# A nanobody against a Neisseriaceae ADP-ribosylglycohydrolase family protein

The starting design is a 125-residue nanobody (VHH) that sits against a mostly helical face of an ADP-ribosylglycohydrolase family protein from Neisseriaceae. The target sequence may represent one domain of that protein.

Target: MNIPQTQNEDYGFFGTVALHHDEPQELWNAAVLGIAAATGESLEDAALFLDTRHGRHFADDVVGGLLNGLDGRAAVAAAVDRWLDWSFGKELARETGLPAGTPYLHGLVVVVAACH

Starting design: QVQLVESGGGSVQAGGSLRLSCAASGTTSSINMYGWFRQAPGKEREGVAALKVRSGSTYYADSVKGRFTVSLDNAKNTVYLQMNSLKPEDTALYYCAAYQLRLGRSSTLYAKVYWGQGTQVTVSA

Predicted complex (target, then binder):
């Protein structure tokens, strides 16, 4: 399997995790695979996502996991799960016409907000 | 894409039980979450239960906690809602939903939501 590389080591996901972890390439590889698996999109599209400012925000969640004592792979896995929950909650609120982040919005939004 | 077909609705006396089924077909391998929603006449649609496919985590509305259970048979791509101790206020059209995360053109994450057509549950006093 040939994992696409970051286009900018000083930006996005890679640049962010490099400030907090000795093996940013391992985290990058895990994140590309994790996002692609979670979305069903290509590895190339997952890598493009991680090179954006949204990838930087994803990296913030990974760093949070590291600071809470997770190892790198576990921190990435947890961040993927939180991003799924967060993205799901935003789209659910949009689909139902209710404000995003409402604590009791269909139960599902409350859980996503609490986990993020 | 994804098609959802609900079944198992019907009429039942208060205190009774029903099990709803939602069979998913199509490109189901990337579905991240299933949800059950309901809409009673004159009311807004509300979330009832949800299940995250990867973790198995479940979530419930306060009004149904302890009475309803959501589960998934991943081999059959079928999600269930076991409804026990039914009350007249549970009367509603129940919908299944499936959530698939996607990447957009601007490299943003968004959810695509698929809805079933609904199955009626009627609980008599």
């Amino acid at each position: 399997m040939n994992i696409p590389q970051t286009q900018n080591e000083d930006y996005g996901f890679f640049g962010t995790v490099a400030l907090h972890h000795d093996e940013p390439q391992e985290l990058w590889n895990a994140a590309v695979l994790g996002i692609a698996a979670a979305t069903g999109e290509s590895l190339e599209d997952a890598a493009l996502f991680l090179d954006t400012r949204h990838g930087r925000h994803f990296a913030d969640d990974v760093v949070g996991g590291l600071l809470n004592g997770l190892d790198g792979r576990a921190a990435v896995a947890a961040a993927v799960d939180r991003w799924l929950d967060w993205s799901f909650g935003k789209e659910l609120a949009r689909e139902t016409g209710l404000p995003a982040g409402t604590p009791y919005l269909h139960g599902l939004v409350v859980v996503v907000a609490a986990c993020h | 894409q994804v098609q959802l077909v609900e079944s198992g609705g019907g009429s039942v006396q208060a205190g009774g039980s029903l099990r709803l089924s939602c069979a998913a077909s199509g490109t189901t391998s990337s579905i991240n979450m299933y949800g059950w929603f309901r809409q009673a006449p004159g009311k807004e649609r509300e979330g009832v239960a949800a299940l995250k496919v990867r973790s198995g985590s479940t979530y419930y509305a306060d009004s149904v906690k302890g009475r309803f259970t959501v589960s998934l048979d991943n081999a059959k791509n079928t999600v269930y809602l076991q409804m026990n101790s039914l009350k007249p206020e549970d009367t509603a059209l129940y919908y299944c939903a499936a959530y698939q995360l996607r990447l957009g053109r601007s490299s943003t994450l968004y959810a695509k939501v698929y809805w079933g057509q609904g199955t009626q549950v009627t609980v008599s006093a």

Residues are numbered sequentially along each chain, not by an antibody scheme. The binder's CDR3 loop supplies most of the interface, laying Tyr99, Leu101, Leu103 and Leu109 across a surface that includes target Thr39, Phe49, Trp83, Leu84 and Phe88. Binder Lys52, Arg54 and Arg102 form salt bridges with acidic target residues.

All structures and outcomes here are computed rather than measured, with each effect judged by comparing how a structure prediction model rates the interfaces. Each trial edits the parent sequence, meaning the best design so far.

Trial 1. Leu101Val/Leu109Phe/Val113Ile changes CDR3, where Leu101 touches target Thr39 and Leu84, Leu109 touches Phe49 and Trp83, and Val113 has no steady partner. The calculation strongly favors the result, which becomes the parent sequence. In a shifted pose, Val101 meets target Trp83 and Leu84, Phe109 spans Phe49, His54, Trp83 and Trp86, and Ile113 reaches Phe88, Glu91 and Leu92. The larger side chains at 109 and 113 probably cover more hydrophobic surface, though this trial cannot separate the three edits.

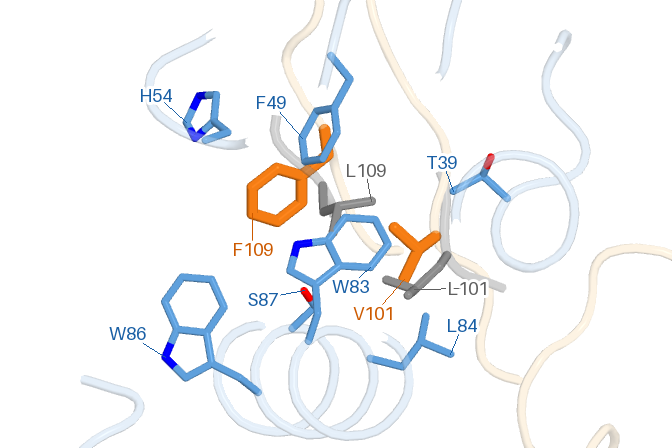
Leu109Phe and Leu101Val near target Phe49, Trp83 and Leu84, with old side chains in gray, new ones in orange and target residues in blue. Here and below, any dashes link polar atoms that lie close in one sampled model; the discussion ignores those that don't recur across predictions.

Trial 2. Arg54Ile/Arg102Asp replaces two arginines: Arg54 now only grazes target Ala37 and Ala38, while Arg102 forms a salt bridge with Glu41. This variant is expected to be a much weaker binder and is dropped. The pose moves, Ile54 rests on target Ala37, and Asp102 lies close to Glu41. Turning an attraction into a repulsion between negative charges is the likely cost, although Ile54 may contribute.

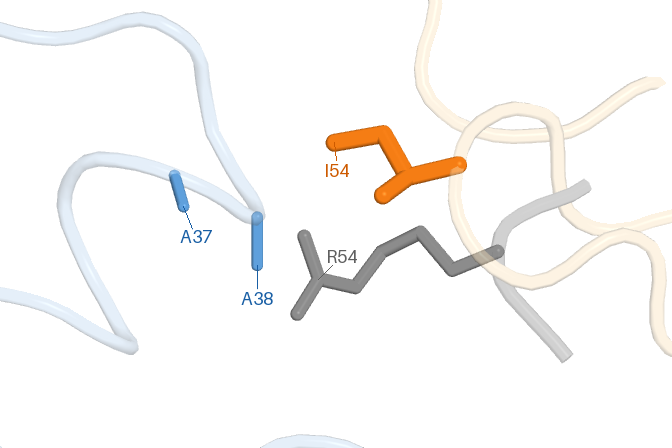
Arg54Ile beside target Ala37 and Ala38.

Trial 3. The edits are Asn32His/Leu103Tyr/Ile113Phe. Asn32 in CDR1 hydrogen-bonds to the backbone of target Ala38 and touches Leu84. Leu103 sits among target Thr39, Glu41, Asp45 and Phe49, and Ile113 against Phe88, Glu91 and Leu92. The combination is strongly disfavored by the calculation, so the parent sequence stays. No reliable binding pose emerges. The bulkier rings may not fit these sites, but there are no contacts to confirm it.

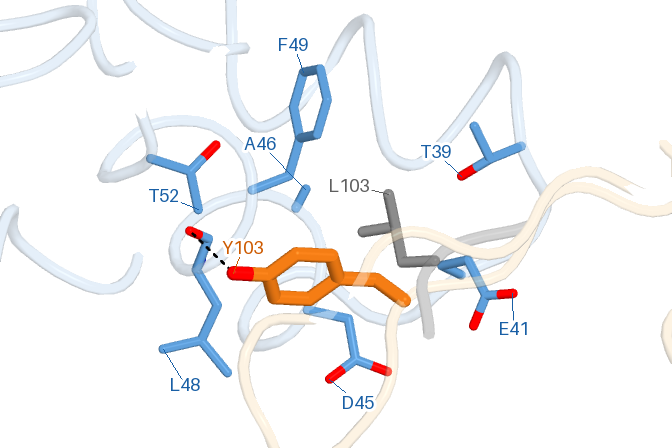
Leu103Tyr among target Thr39, Glu41, Asp45 and Phe49.

Trial 4. Gly35Thr/Tyr99Arg/Val101Ile alters CDR1 and CDR3. Gly35 has no lasting target contact, and Val101 touches target Trp83 and Leu84. Tyr99 lies on target Leu84, Ser87 and Phe88 and hydrogen-bonds to the backbone there. A much weaker binder is expected, and the edits are discarded. The model cannot place this nanobody with confidence. A charge beside hydrophobic residues, or crowding at binder positions 35 and 101, could be responsible.

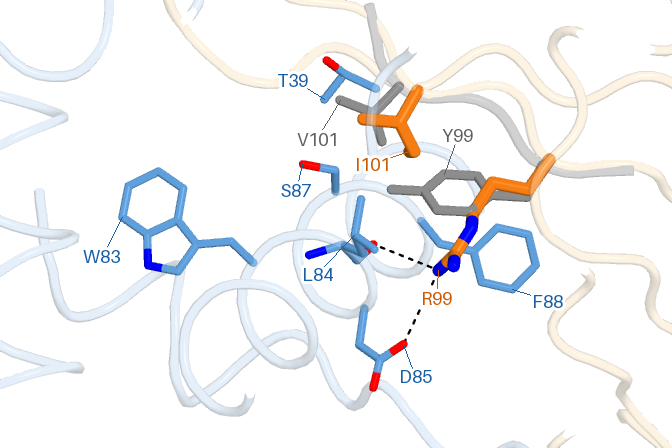
Tyr99Arg and Val101Ile with target Trp83, Leu84, Ser87 and Phe88.

Trial 5. Leu103Asn/Phe109Leu/Ile113Ser involves three hydrophobic contacts: Leu103 with target Thr39 and Phe49, Phe109 with the aromatic cluster around Trp83, and Ile113 with Phe88 and Leu92. The calculation disfavors the set by a wide margin, and it is not kept. The pose is too uncertain to interpret, but smaller or more polar side chains would plausibly bury less of the target's nonpolar surface.

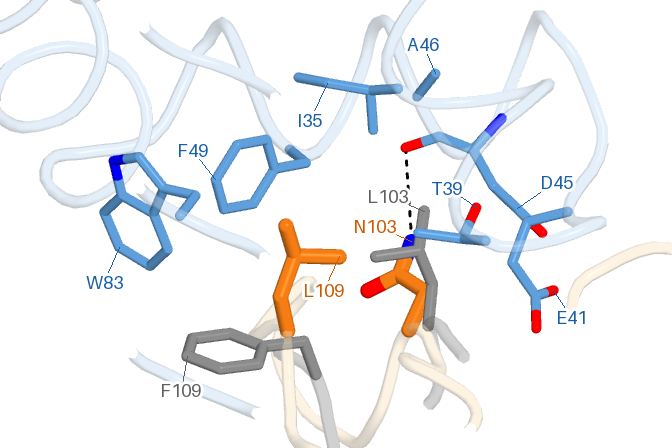
Leu103Asn and Phe109Leu near target Ile35, Thr39, Phe49 and Trp83.

Trial 6. Tyr99Val acts alone on the tyrosine that contacts target Leu84, Ser87 and Phe88 and bonds to their stretch of backbone. The variant is expected to be a stronger binder and becomes the parent sequence. Val99 keeps only the contact with target Phe88. Elsewhere a few contacts are lost, while binder Leu103 gains target Ile35, Thr108 gains His54 and Tyr59 gains Gly107. A compact nonpolar residue may let the loop settle better, outweighing the lost hydrogen bonds.

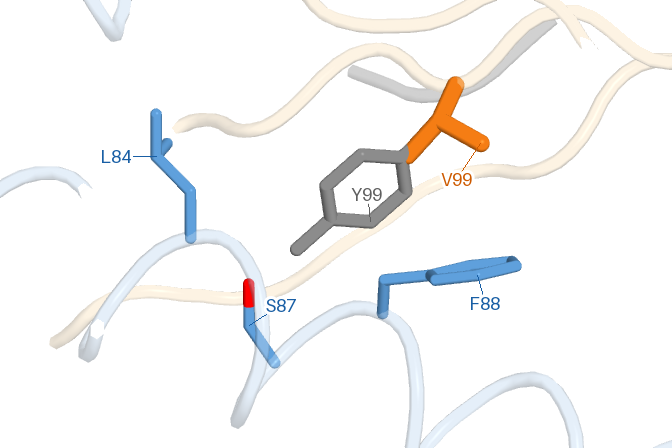
Tyr99Val next to target Leu84, Ser87 and Phe88.

Trial 7. Thr108Tyr/Phe109Leu changes two neighbors. Thr108 touches target His54, and Phe109 now nestles among Ile35, Thr39, Phe49, Trp83 and Leu84. The pair is heavily disfavored by the calculation and is set aside. Tyr108 hydrogen-bonds to target Lys90 instead of resting on His54, and Leu109 retains only Phe49 and Trp83. The new bond apparently cannot repay the lost packing, though each edit's share is unclear.

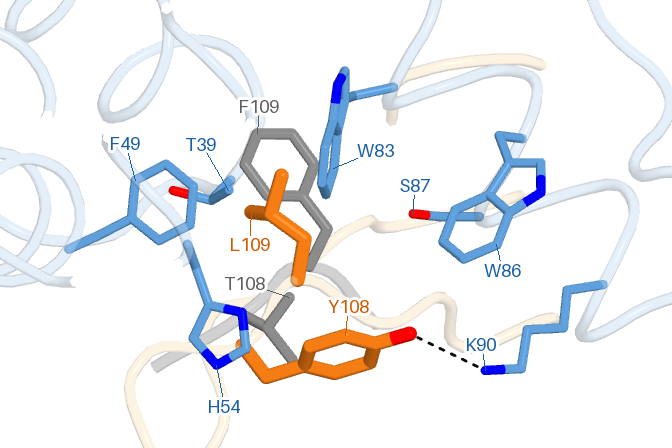
Phe109Leu and Thr108Tyr with target Phe49, His54, Trp83 and Lys90.

Trial 8. In Ser30Asn/Val99Thr/Ile113Val, the outgoing Ser30 skims target Ala38, Thr39 and Gly40, Val99 touches Phe88, and Ile113 lies along Phe88, Glu91, Leu92 and Glu95. The expected result is a far weaker binder, leaving the parent sequence unchanged. Asn30 bonds to the backbone of target Thr39 and Thr99 still meets Phe88, but Val113 loses Leu92 and Glu95. Binder Lys52 also loses its salt bridge to target Asp81. These losses, or the added polarity at 99, could explain the decline.

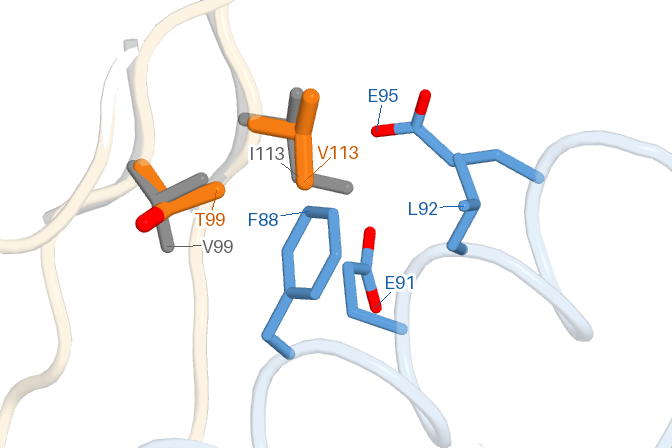
Ile113Val and Val99Thr along target Phe88, Glu91, Leu92 and Glu95.

Trial 9. Tyr59Ser shortens a CDR2 residue that lies against target Leu105, Gly107 and Leu108. The calculation is roughly neutral, and the parent sequence keeps Tyr59. Ser59 makes only glancing contact with target Leu108, while binder Phe37 picks up target Phe88. The tyrosine's packing seems either to matter little or to be easily offset.

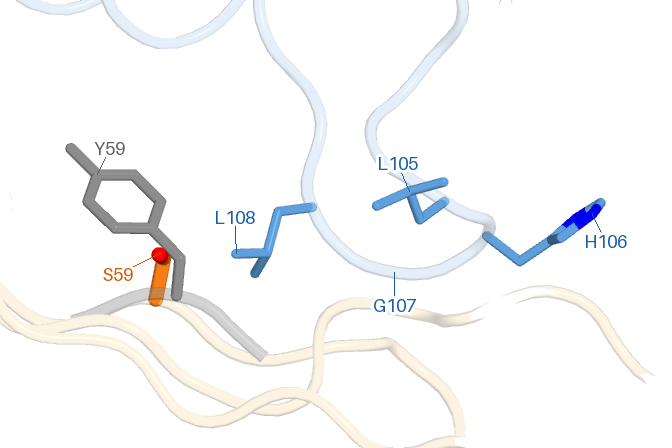
Tyr59Ser beside target Leu105, Gly107 and Leu108.

Trial 10. Leu103Thr/Ser107Tyr/Ile113Pro returns to CDR3. Leu103 contacts target Ile35, Thr39, Glu41, Asp45 and Phe49, Ser107 lightly brushes the surface around Leu48 and Thr52, and Ile113 rests between Phe88 and Glu95. This design is strongly disfavored by the calculation and goes no further. With no dependable pose, the cause is open. Threonine offers less nonpolar surface, tyrosine may crowd the interface, and proline may distort the loop's base.

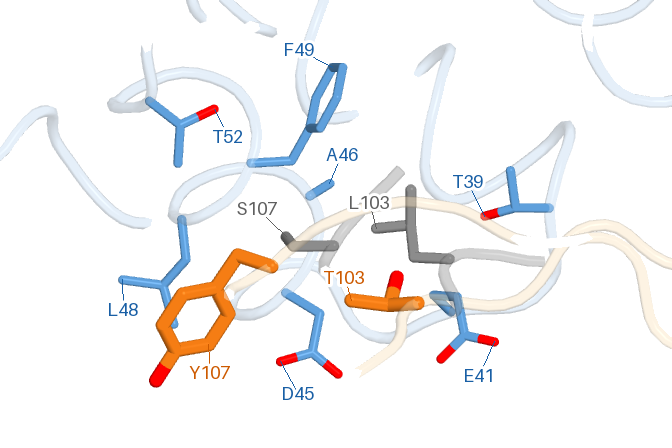
Leu103Thr and Ser107Tyr near target Glu41, Asp45, Leu48 and Phe49.

Trial 11. Ala50Ile/Tyr110Thr changes two residues with marginal contacts, Ala50 in CDR2 with target Leu105 and Tyr110 in CDR3 with Ser87. The calculation favors the pair, and both edits enter the parent sequence. Ile50 presses against target Phe88 and Leu108, while Thr110 remains only just in reach of Ser87. Binder Met33 and Phe37 gain target Leu84 and Phe88, respectively. Ile50 plausibly fills a hydrophobic gap, but neither edit is tested alone.

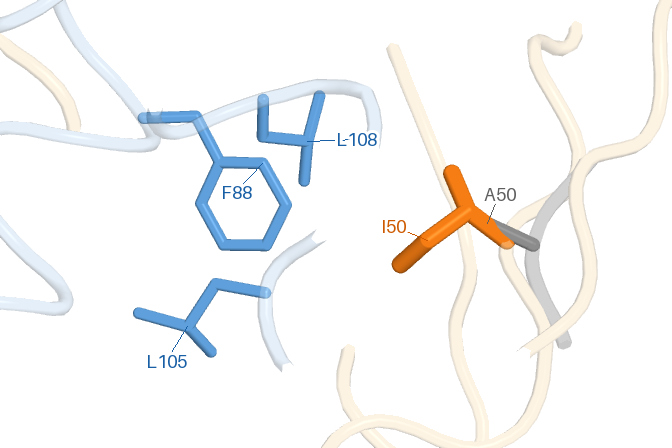
Ala50Ile with target Phe88, Leu105 and Leu108.

Trial 12. Lys52Tyr/Thr108Ser replaces the CDR2 lysine that pairs with target Asp81 and Asp85 and the threonine that touches His54. Binding is expected to be much weaker, so neither edit is retained. Tyr52 lies on target Asp81 and Leu84 and hydrogen-bonds to Asp85, and Ser108 has no stable contact. A neutral ring is probably a poor substitute for a positive charge between two aspartates, and losing threonine's methyl group may add to the cost.

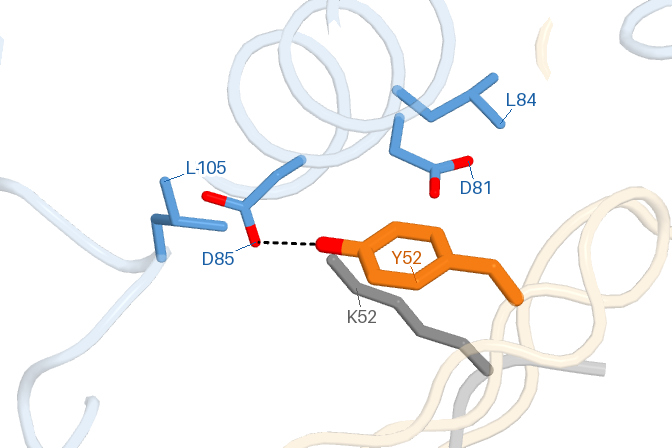
Lys52Tyr facing target Asp81, Leu84 and Asp85.

Trial 13. Ile113Val removes one carbon from the side chain that contacts target Phe88, Glu91, Leu92 and Glu95. The edit is strongly disfavored by the calculation, and Ile113 stays. Val113 holds only target Glu91, and binder Met33 and Phe37 lose their respective contacts with target Leu84 and Phe88. Valine appears too short to cover this hydrophobic patch, which suggests that position 113 also contributes in trials 1 and 8.

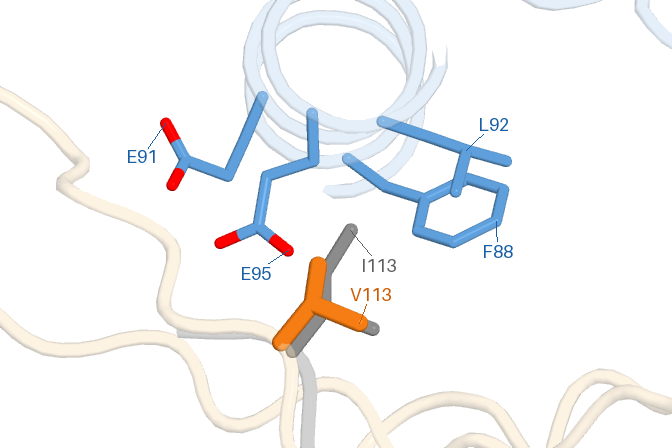
Ile113Val against target Phe88, Glu91, Leu92 and Glu95.

Trial 14. Arg54Ser/Phe109Leu exchanges Arg54, in faint contact with target Gly34, Ala37 and Ala38, and Phe109, surrounded by Ile35, Thr39, Phe49, Trp83 and Leu84. The variant is expected to be a far weaker binder and is not adopted. Ser54 finds no steady partner, Leu109 keeps just target Phe49 and Trp83, and binder Leu103 loses target Thr39. An underfilled pocket at 109 is a likely contributor, as in trial 7.

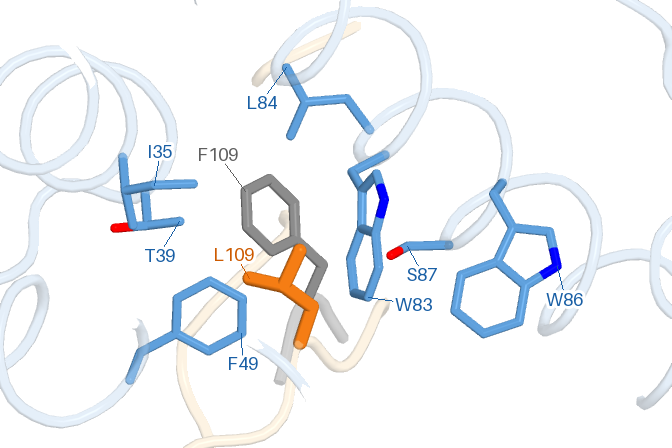
Phe109Leu among target Ile35, Thr39, Phe49, Trp83 and Trp86.

Trial 15. Phe109Leu is made by itself, in the same pocket of target Ile35, Thr39, Phe49, Trp83 and Leu84. The calculation disfavors it, and Phe109 remains. Leu109 touches only target Trp83, and binder Leu103 again loses target Thr39, so the aromatic ring seems to fill the site better. The penalty is milder than in trial 14, hinting that Arg54 helps in a way its sparse contacts do not explain.

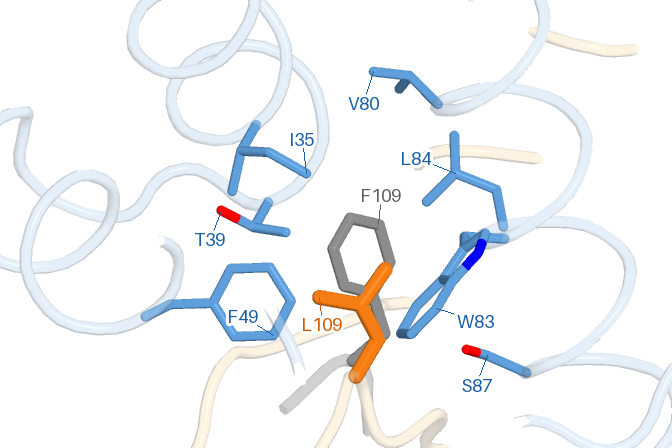
Phe109Leu with target Ile35, Phe49, Val80, Trp83 and Leu84.

The best design is the one from trial 11, which carries Ala50Ile/Tyr99Val/Leu101Val/Leu109Phe/Tyr110Thr/Val113Ile. Its interface is predicted with confidence, and it is expected to be a much stronger binder than the starting design.

Final design: QVQLVESGGGSVQAGGSLRLSCAASGTTSSINMYGWFRQAPGKEREGVAILKVRSGSTYYADSVKGRFTVSLDNAKNTVYLQMNSLKPEDTALYYCAAVQVRLGRSSTFTAKIYWGQGTQVTVSA

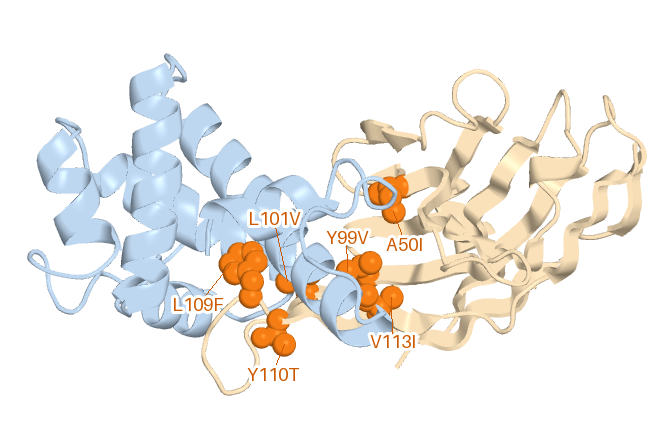
The final complex, with the target in pale blue, the binder in pale orange and side chains that differ from the start as orange spheres.

Against this target, the predictions favor closely fitted hydrophobic side chains flanked by positive charges. Single edits give the clearest evidence. They favor phenylalanine over leucine at binder position 109, against target Phe49 and Trp83; isoleucine over valine at 113, against Phe88 and Leu92; and valine over tyrosine at 99, against Phe88.

Combined edits lend more tentative support to binder Ile50 on target Phe88 and Leu108, Val101 on Leu84, Leu103 on Ile35 and Phe49, and Thr108 on His54. They also suggest keeping binder Lys52 opposite target Asp81 and Asp85, and Arg102 opposite Glu41. Binder position 59 tolerates serine.

The predictions argue against shrinking binder residue 109 or 113. Less certainly, they argue against replacing Leu103 with a polar or bulky residue, putting a polar or charged side chain at 99, and removing or reversing the charges that face the target's acidic residues.